The target is the Nitrososphaera output domain-containing protein.

Target sequence: MVDAETLAEAILDSLKEIFGPPVFHSLMELIAEDYLGEMDARTAIIERPDLFERAFVGLLGEAGKKILADICEGLCAEFLLDENAADLKTGDLAECMAIIIPKS

Starting nanobody binder, numbered sequentially along the chain: EVQLQASGGGFVQPGGSLRLSCAASGYDLSSYGMGWFRQAPGKEREFVSAISAGSGGTTYYADSVKGRFTISRDNSKNTVYLQMNSLRAEDTATYYCAPWVEGLPPEVLIKLGYWGQGTQVTVSS

Modelled complex:
């Protein structure tokens, strides 16, 4: 079973691998302080992935878009077990998570 | 804690050479990259050169230094070097090293505060 917390952990792990732990931690704090108000990055990914993506892309521009798109593509490949995961291309983090999380 | 120590600056005549070093701790150069930036008095910091992670590493240079500067690294010493040849007066600046991640804008790197003390390079006849 895949839920928002599992996906948030996978997204954060991917970002940490891309940036390295010291840059990752500083970057997540900057995003939270300057863009997310009182919400930390993990909570934003779980509860408001649209807001997290807006903040992340607002800070990193086109590079941020590509990073999130690549992460979404990898998540779809891993959790949907879909051989056509590349055909589920979305630049929208919230949409990606909604596709992966099963509905009750 | 990431610590970056730039050194090797000095006073040199036009046409001369200097080699800068950036020793890193808490930041693994075999896994992540490093960049050089410089700032002349009254000017904004600007990108000079970068080397990506991995064996060999891809190198990047600002147009103003291509052919004159060479970036390299020694992963066993966790150190990045900038060999500066054919130095000109306009190369006078404080030189800084900072983490470099492919795709991360330099402006964001400035906000993260990994600058440390720079090393002064002065080129004058």
């Amino acid at each position: 079973m895949v839920d928002a917390e599992t996906l948030a952990e996978a997204i954060l792990d991917s970002l940490k691998e891309i940036f390295g732990p010291p840059v990752f931690h500083s970057l997540m704090e900057l995003i939270a302080e300057d863009y997310l108000g009182e919400m930390d990055a993990r909570t934003a990914i779980i509860e408001r992935p649209d807001l997290f993506e807006r903040a992340f892309v607002g800070l990193l521009g086109e590079a941020g878009k590509k990073i999130l798109a690549d992460i979404c593509e990898g998540l779809c490949a891993e959790f949907l077990l879909d051989e056509n995961a590349a055909d589920l291309k979305t630049g929208d983090l919230a949409e990606c998570m909604a596709i992966i999380i099963p509905k009750s | 804690e990431v610590q970056l120590q730039a050194s090797g600056g000095g006073f040199v005549q036009p046409g001369g050479s200097l080699r800068l070093s950036c020793a890193a701790s808490g930041y693994d150069l075999s896994s992540y990259g490093m960049g050089w930036f410089r700032q002349a008095p009254g000017k904004e910091r600007e990108f000079v050169s970068a080397i990506s992670a991995g064996s060999g590493g891809t190198t990047y240079y600002a147009d103003s230094v291509k052919g004159r500067f060479t970036i390299s690294r020694d992963n066993s010493k966790n150190t990045v070097y900038l060999q500066m040849n054919s130095l000109r007066a306009e190369d006078t600046a404080t030189y800084y090293c900072a983490p470099w991640v492919e795709g991360l804008p330099p402006e964001v790197l400035i906000k993260l505060g990994y600058w440390g003390q720079g090393t002064q390079v002065t080129v004058s006849s």

All structures and binding outcomes here are computed predictions, and none has been measured in an assay.

The first design carries the binder mutations Y32R and L112D. Y32, in CDR1, rests on target F19, G20 and P21, while L112, in CDR3, lies against target S26 and L27. Predicted binding is far worse than that of the parent, here the starting nanobody. The variant cannot be placed reliably on the target. Burying charged groups on these largely nonpolar patches is probably costly, although the two effects cannot be separated.

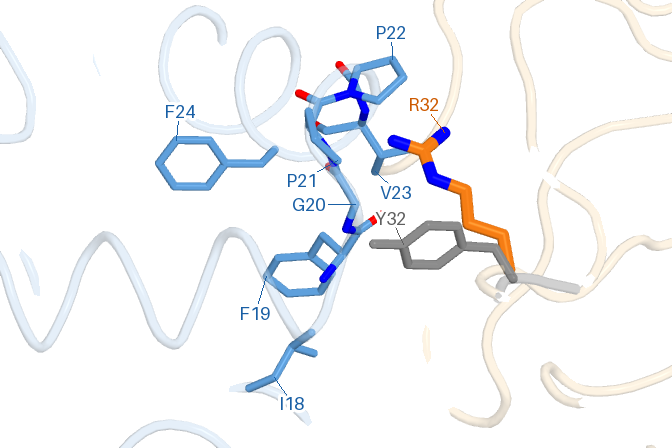
Y32R overlaid on the parent pose near target F19, G20 and P21, with the old side chain gray, the new one orange and target residues blue. The close-ups each come from a single predicted structure, whose polar contacts are dashed; the text counts only contacts that most of the models share.

The next design combines Y32H with P99S, in CDR3. Y32 covers target F19 to P21, and P99 touches target V23. The model expects binding to fall sharply. No dependable binding geometry emerges. Histidine offers less nonpolar surface than tyrosine, and serine lacks the ring that restrains the proline backbone, so either could undermine the fit.

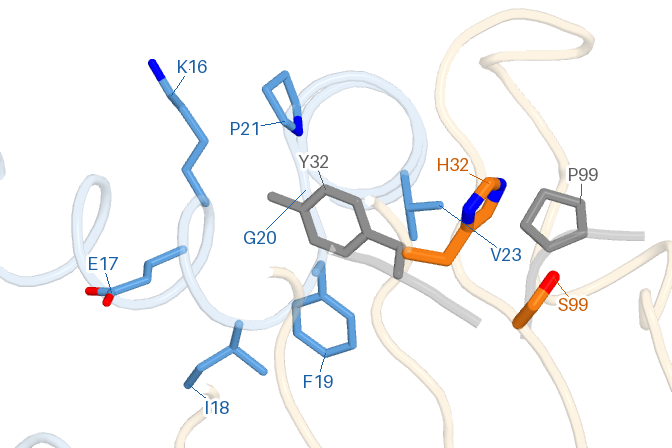
Y32H and P99S beside target F19, G20, P21 and V23.

G103Y and V108W enlarge two CDR3 residues. G103 only grazes target A63, and V108 contacts target L59. The design is predicted to bind more loosely than the parent. Its position on the target is uncertain. Tryptophan may be too bulky for the space valine occupies, but this pair does not show which mutation is responsible.

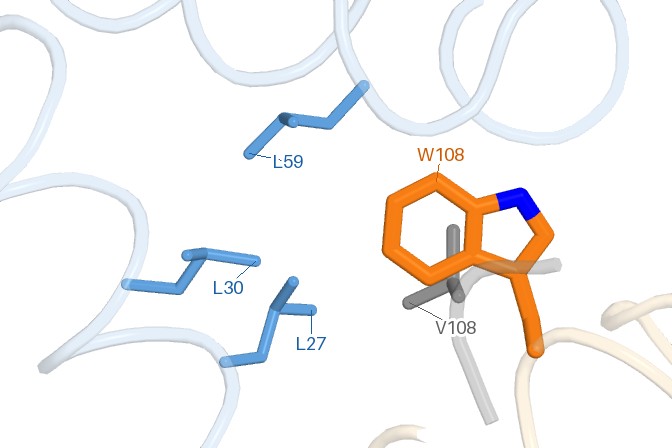
V108W near target L27, L30 and L59.

G103L and L104R alter neighboring CDR3 positions, the first at the edge of target A63 and the second against target F19 and L60. The variant's modelled grip on the target is looser than before. Its contacts cannot be assigned with confidence. An arginine between phenylalanine and leucine would have little to offset its charge, which makes L104R a plausible cause.

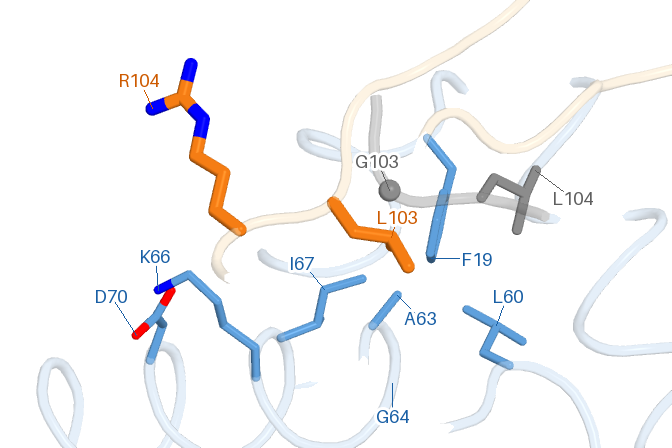
G103L and L104R overlaid on the parent pose near target F19, L60 and A63.

M34I, in CDR1, and T58S, in CDR2, replace binder residues that make no consistent contact with the target. With these mutations, the complex is predicted to be about as stable as before. Neither new residue engages the target, and conservative changes away from the interface appear to matter little. The parent is retained.

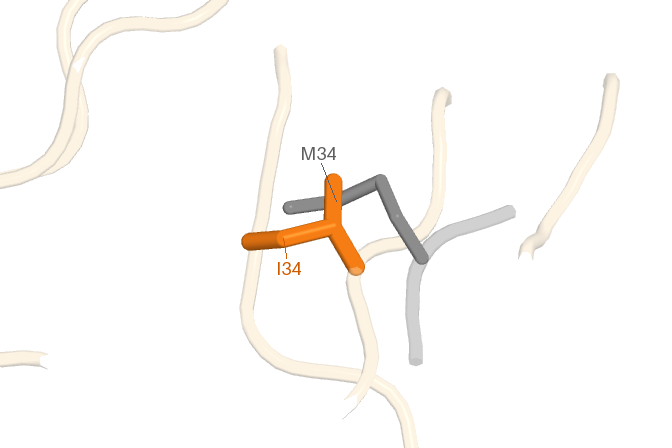
M34I, with no target residue close enough to be drawn.

G57T changes a CDR2 residue that does not engage the target, and L104V shortens the side chain touching target F19 and L60. Computed binding is on par with that of the parent. T57 stays clear of the target, V104 keeps F19 but no longer reaches L60, and binder Y32 loses its contact with F19. A smaller hydrophobic residue seems to be tolerated at 104, but neither mutation is carried forward.

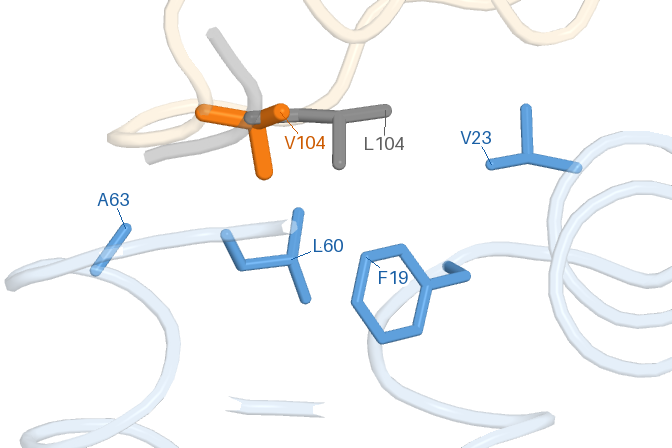
L104V near target F19, V23 and L60.

P99F and V101L both lie in CDR3, where P99 meets target V23 and V101 meets target F19. The model expects binding to fall. It finds no convincing arrangement for the complex. Both replacements are hydrophobic but larger, so crowding or an altered loop shape is a likelier explanation than a mismatch in polarity.

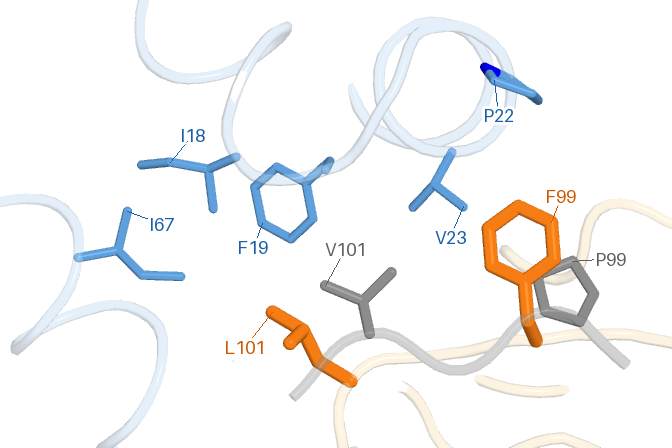
P99F and V101L near target F19, P22 and V23.

Y114I replaces a tyrosine at the end of CDR3 that contacts target P22. Binding is predicted to be tighter than in the parent. I114 keeps P22 and also reaches target V23 and S26. The compact, branched side chain probably fits this stretch of helix more closely than the flat aromatic ring. The gain belongs to this mutation alone, and the design becomes the parent.

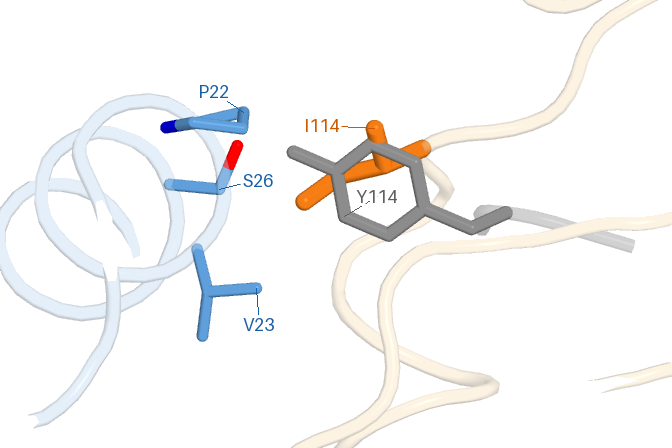
Y114I beside target P22, V23 and S26.

The following design adds P99V and K111M, both in CDR3. P99 sits against target V23, whereas K111 only brushes target L30. The variant's predicted grip is looser than before. The binder takes up no well-defined position. Valine is close to proline in size, which suggests that the backbone restraint of proline matters, although removal of the lysine could also contribute.

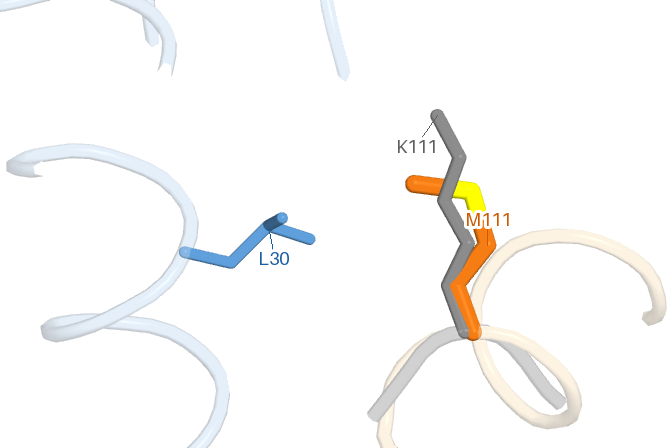
K111M near target L30.

L104F and L112Y exchange two CDR3 leucines for aromatic residues. In the current parent, L104 touches target L60, and L112 spans target S26, L27 and L30. If the binder acquires both, the complex is expected to be far less stable. The new contacts are unresolved. Rigid rings may be unable to follow the helical surface as the leucines do.

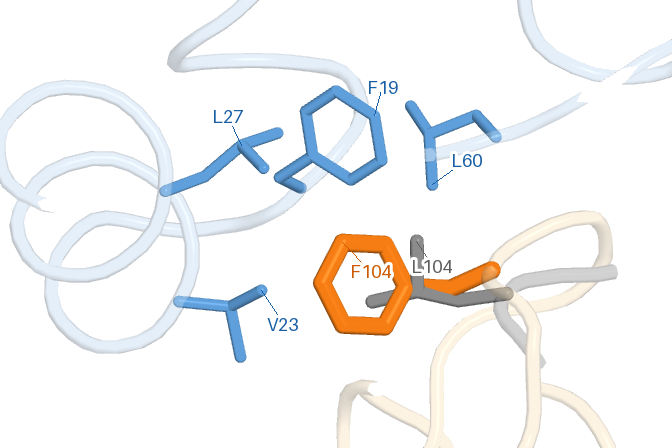
L104F near target F19, V23, L27 and L60.

G103Y is next paired with L109I, also in CDR3. G103 has only marginal contact with target A63, and L109 has no consistent partner. Predicted binding is better than that of the parent. Y103 now lies against target I18 and I67, while I109 remains unengaged. The ring probably covers hydrophobic surface that glycine leaves exposed, though a contribution from L109I cannot be excluded. The result also casts suspicion on V108W in the earlier design containing G103Y. Both mutations enter the parent.

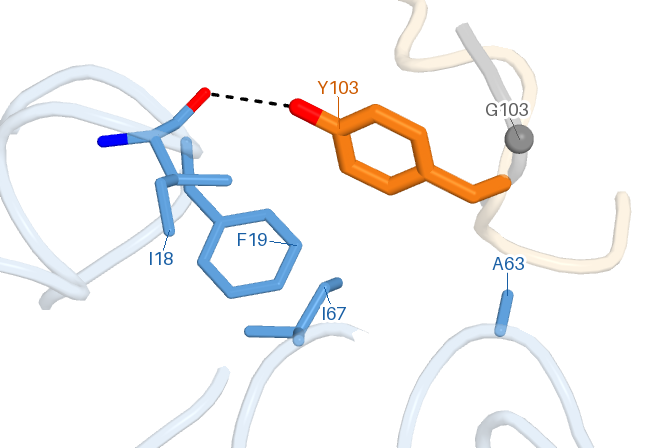
G103Y among target I18, F19, A63 and I67.

Y27R, in CDR1, is combined with P99V. Binder Y27 contacts target P22, and P99 contacts target V23. The model expects binding to drop steeply. It yields no trustworthy placement of the binder. Arginine would remove a favorable meeting of aromatic and proline rings, and P99V again removes a backbone restraint, so either may account for the loss.

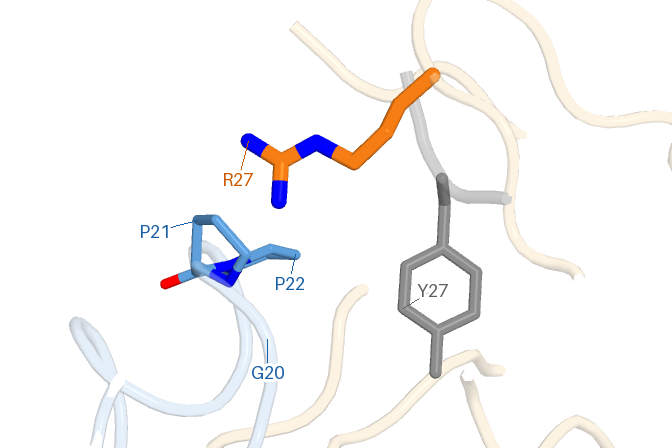
Y27R overlaid on the parent pose near target G20, P21 and P22.

V101M and K111F act at separate points on CDR3. V101 touches target F19 and V23, and K111 now rests on target L30. The design is predicted to bind far more loosely than the parent. M101 keeps the partners of the valine, but F111 contacts target L59 instead of L30. Binder Y103 also loses target I67, and binder L112 loses L30. These changes suggest that the larger side chains displace the loop, weakening contacts beyond the mutated positions.

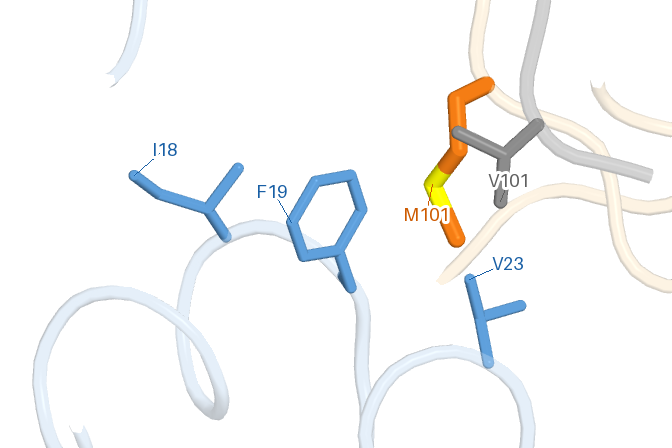
V101M near target I18, F19 and V23.

L112H alone replaces the leucine lying across target S26, L27 and L30. The variant's computed grip is much looser than before. No reliable model of the complex results. This design shows that a change at 112 is enough to disrupt the predicted interface. The short, polar imidazole ring probably cannot reproduce the aliphatic contact that leucine makes with the helix.

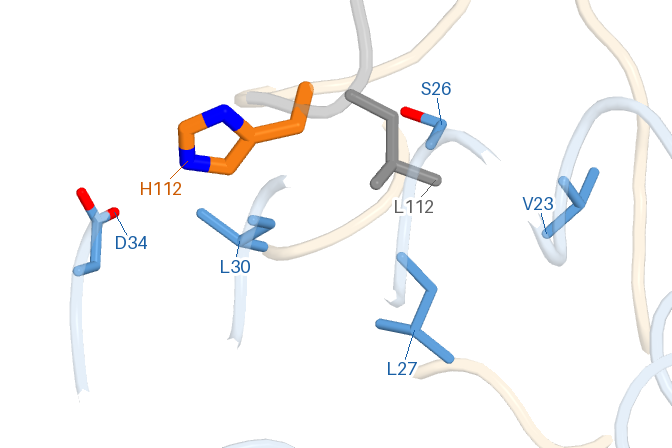
L112H near target S26, L27 and L30.

Y32L is tested together with L112Y. Y32 lies on target F19 and G20, and L112 on target S26, L27 and L30. With this pair, the complex is predicted to be far less stable. The binding geometry is again undetermined. The result is consistent with a ring fitting poorly at 112, but loss of the tyrosine at 32 could be equally important.

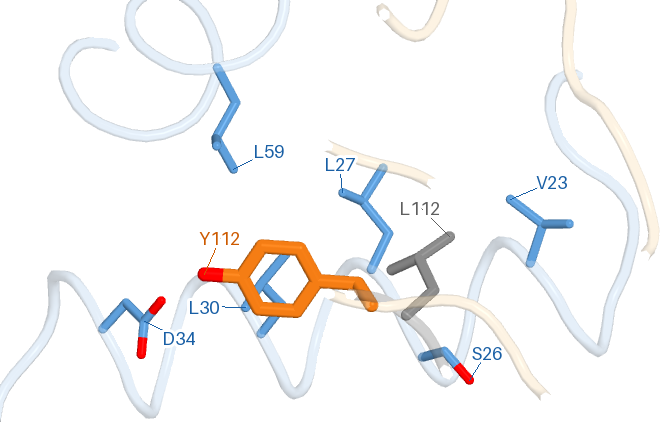
L112Y overlaid on the parent pose near target S26, L27 and L30.

L104V returns in combination with L112R. In the parent, L104 contacts target F19 and L60, and L112 contacts target S26, L27 and L30. Modelled binding is better than that of the parent. V104 sits against F19, V23 and L27 of the target. R112 makes a backbone hydrogen bond with target S26, lies along S26, E29 and L30, and forms salt bridges with E33 and D34. Elsewhere, binder Y32 gains a hydrogen bond to the backbone of target E17, P99 shifts from target V23 to P22, and Y103 trades target I18 and I67 for A63.

Arginine probably suits this site because its flexible aliphatic stem covers L30 while its positive tip reaches the acidic residues beyond, a combination that aspartate, histidine and tyrosine lack. L104V made little difference in an earlier pairing, which points toward L112R, but neither is tested alone. Both are carried forward.

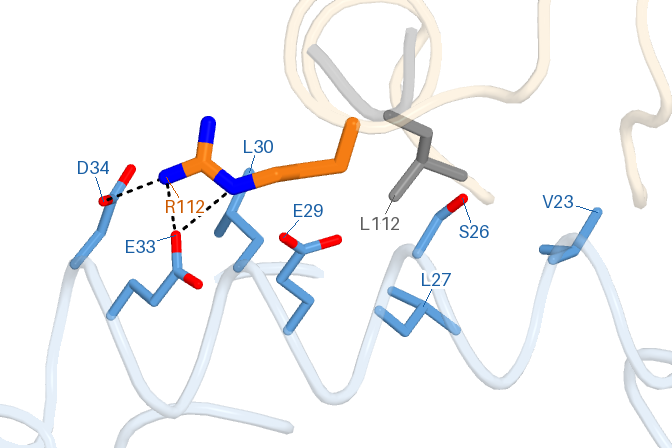
L112R beside target S26, E29, L30, E33 and D34.

V101F and R112H are introduced into this parent. V101 touches target F19 and V23, while R112 runs along target S26, E29 and L30 and pairs with E33 and D34. The model expects binding to fall sharply. The variant has no clearly defined binding mode. Histidine is shorter than arginine and mostly uncharged, so it would probably forfeit the salt bridges, and phenylalanine may add crowding at 101.

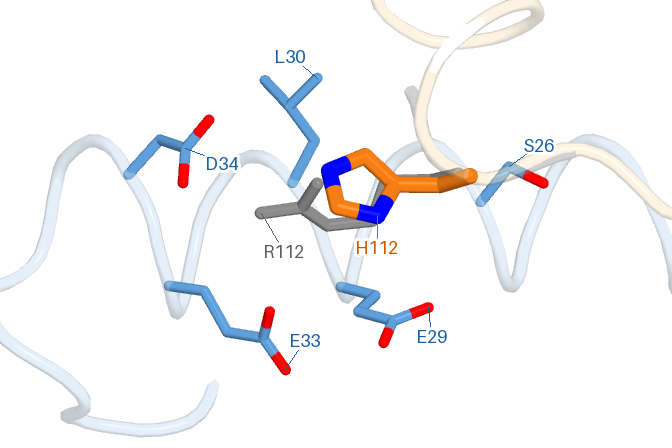
R112H overlaid on the parent pose near target S26, L30, E33 and D34.

P99F and G113L add bulk near the two ends of CDR3. P99 contacts target P22, and G113 makes only glancing contact with target S26. Binding is predicted to be far looser than in the parent. The new side chains cannot be positioned with confidence. Proline and glycine both have unusual backbone preferences, so replacing them may distort the loop as well as crowd the helix.

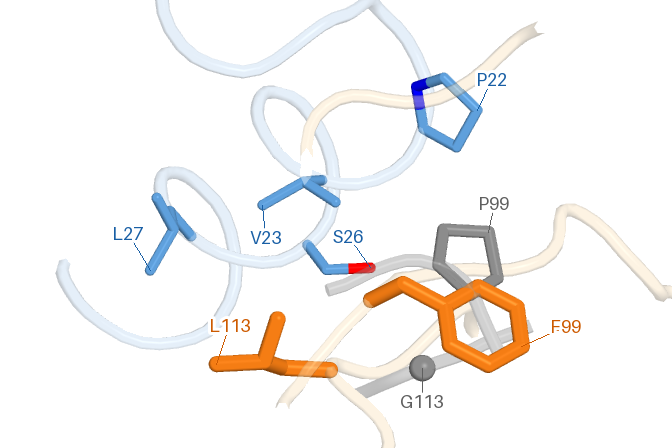
P99F and G113L near target P22, V23 and S26.

The best design overall carries G103Y, L104V, L109I, L112R and Y114I. It is predicted to bind far better than the starting nanobody, and its interface is modelled with moderate confidence.

Final sequence: EVQLQASGGGFVQPGGSLRLSCAASGYDLSSYGMGWFRQAPGKEREFVSAISAGSGGTTYYADSVKGRFTISRDNSKNTVYLQMNSLRAEDTATYYCAPWVEYVPPEVIIKRGIWGQGTQVTVSS

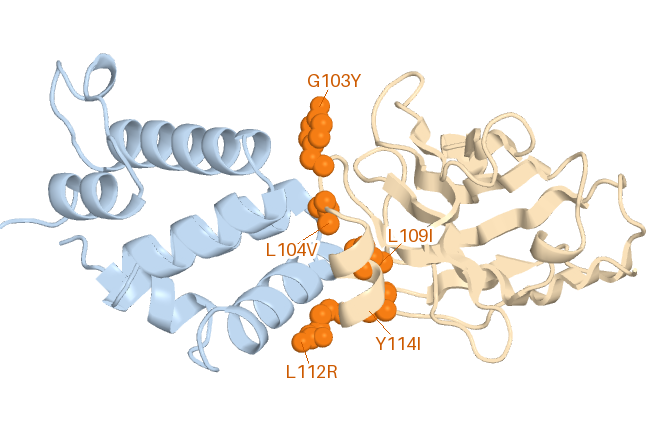
The whole final complex, with the target pale blue, the binder pale orange and side chains that differ from the start shown as orange spheres.

The predictions favor a binder that covers the nonpolar surface formed by target F19, P22, V23, L27 and L30, mainly with compact aliphatic side chains from CDR3. Binder V101 and V104 share F19 and V23, V108 meets S26, L27 and L30, and I109 reaches V23 in the final model. Target P22 is surrounded by binder V2, Y27, P99 and I114, with isoleucine preferred to tyrosine at 114. Tyrosine suits 32, where it covers target F19 and G20 and hydrogen-bonds to the E17 backbone, and is accommodated at 103 beside target A63. At 112, the predictions favor a long, flexible, positive side chain that crosses target L30 to reach E33 and D34, with binder K111 also resting on L30.

The clearest mutation to avoid is histidine at 112. Designs with aspartate or tyrosine there, with arginine or phenylalanine at 104, with larger residues at 101, 108 or 113, or with replacements for Y27, Y32, P99 or K111 are also predicted to bind less well, although each of these changes occurs only alongside another. Overall, the models favor preserving the shape of CDR3, keeping its hydrophobic core compact and placing positive charge where it can reach the acidic edge of the site.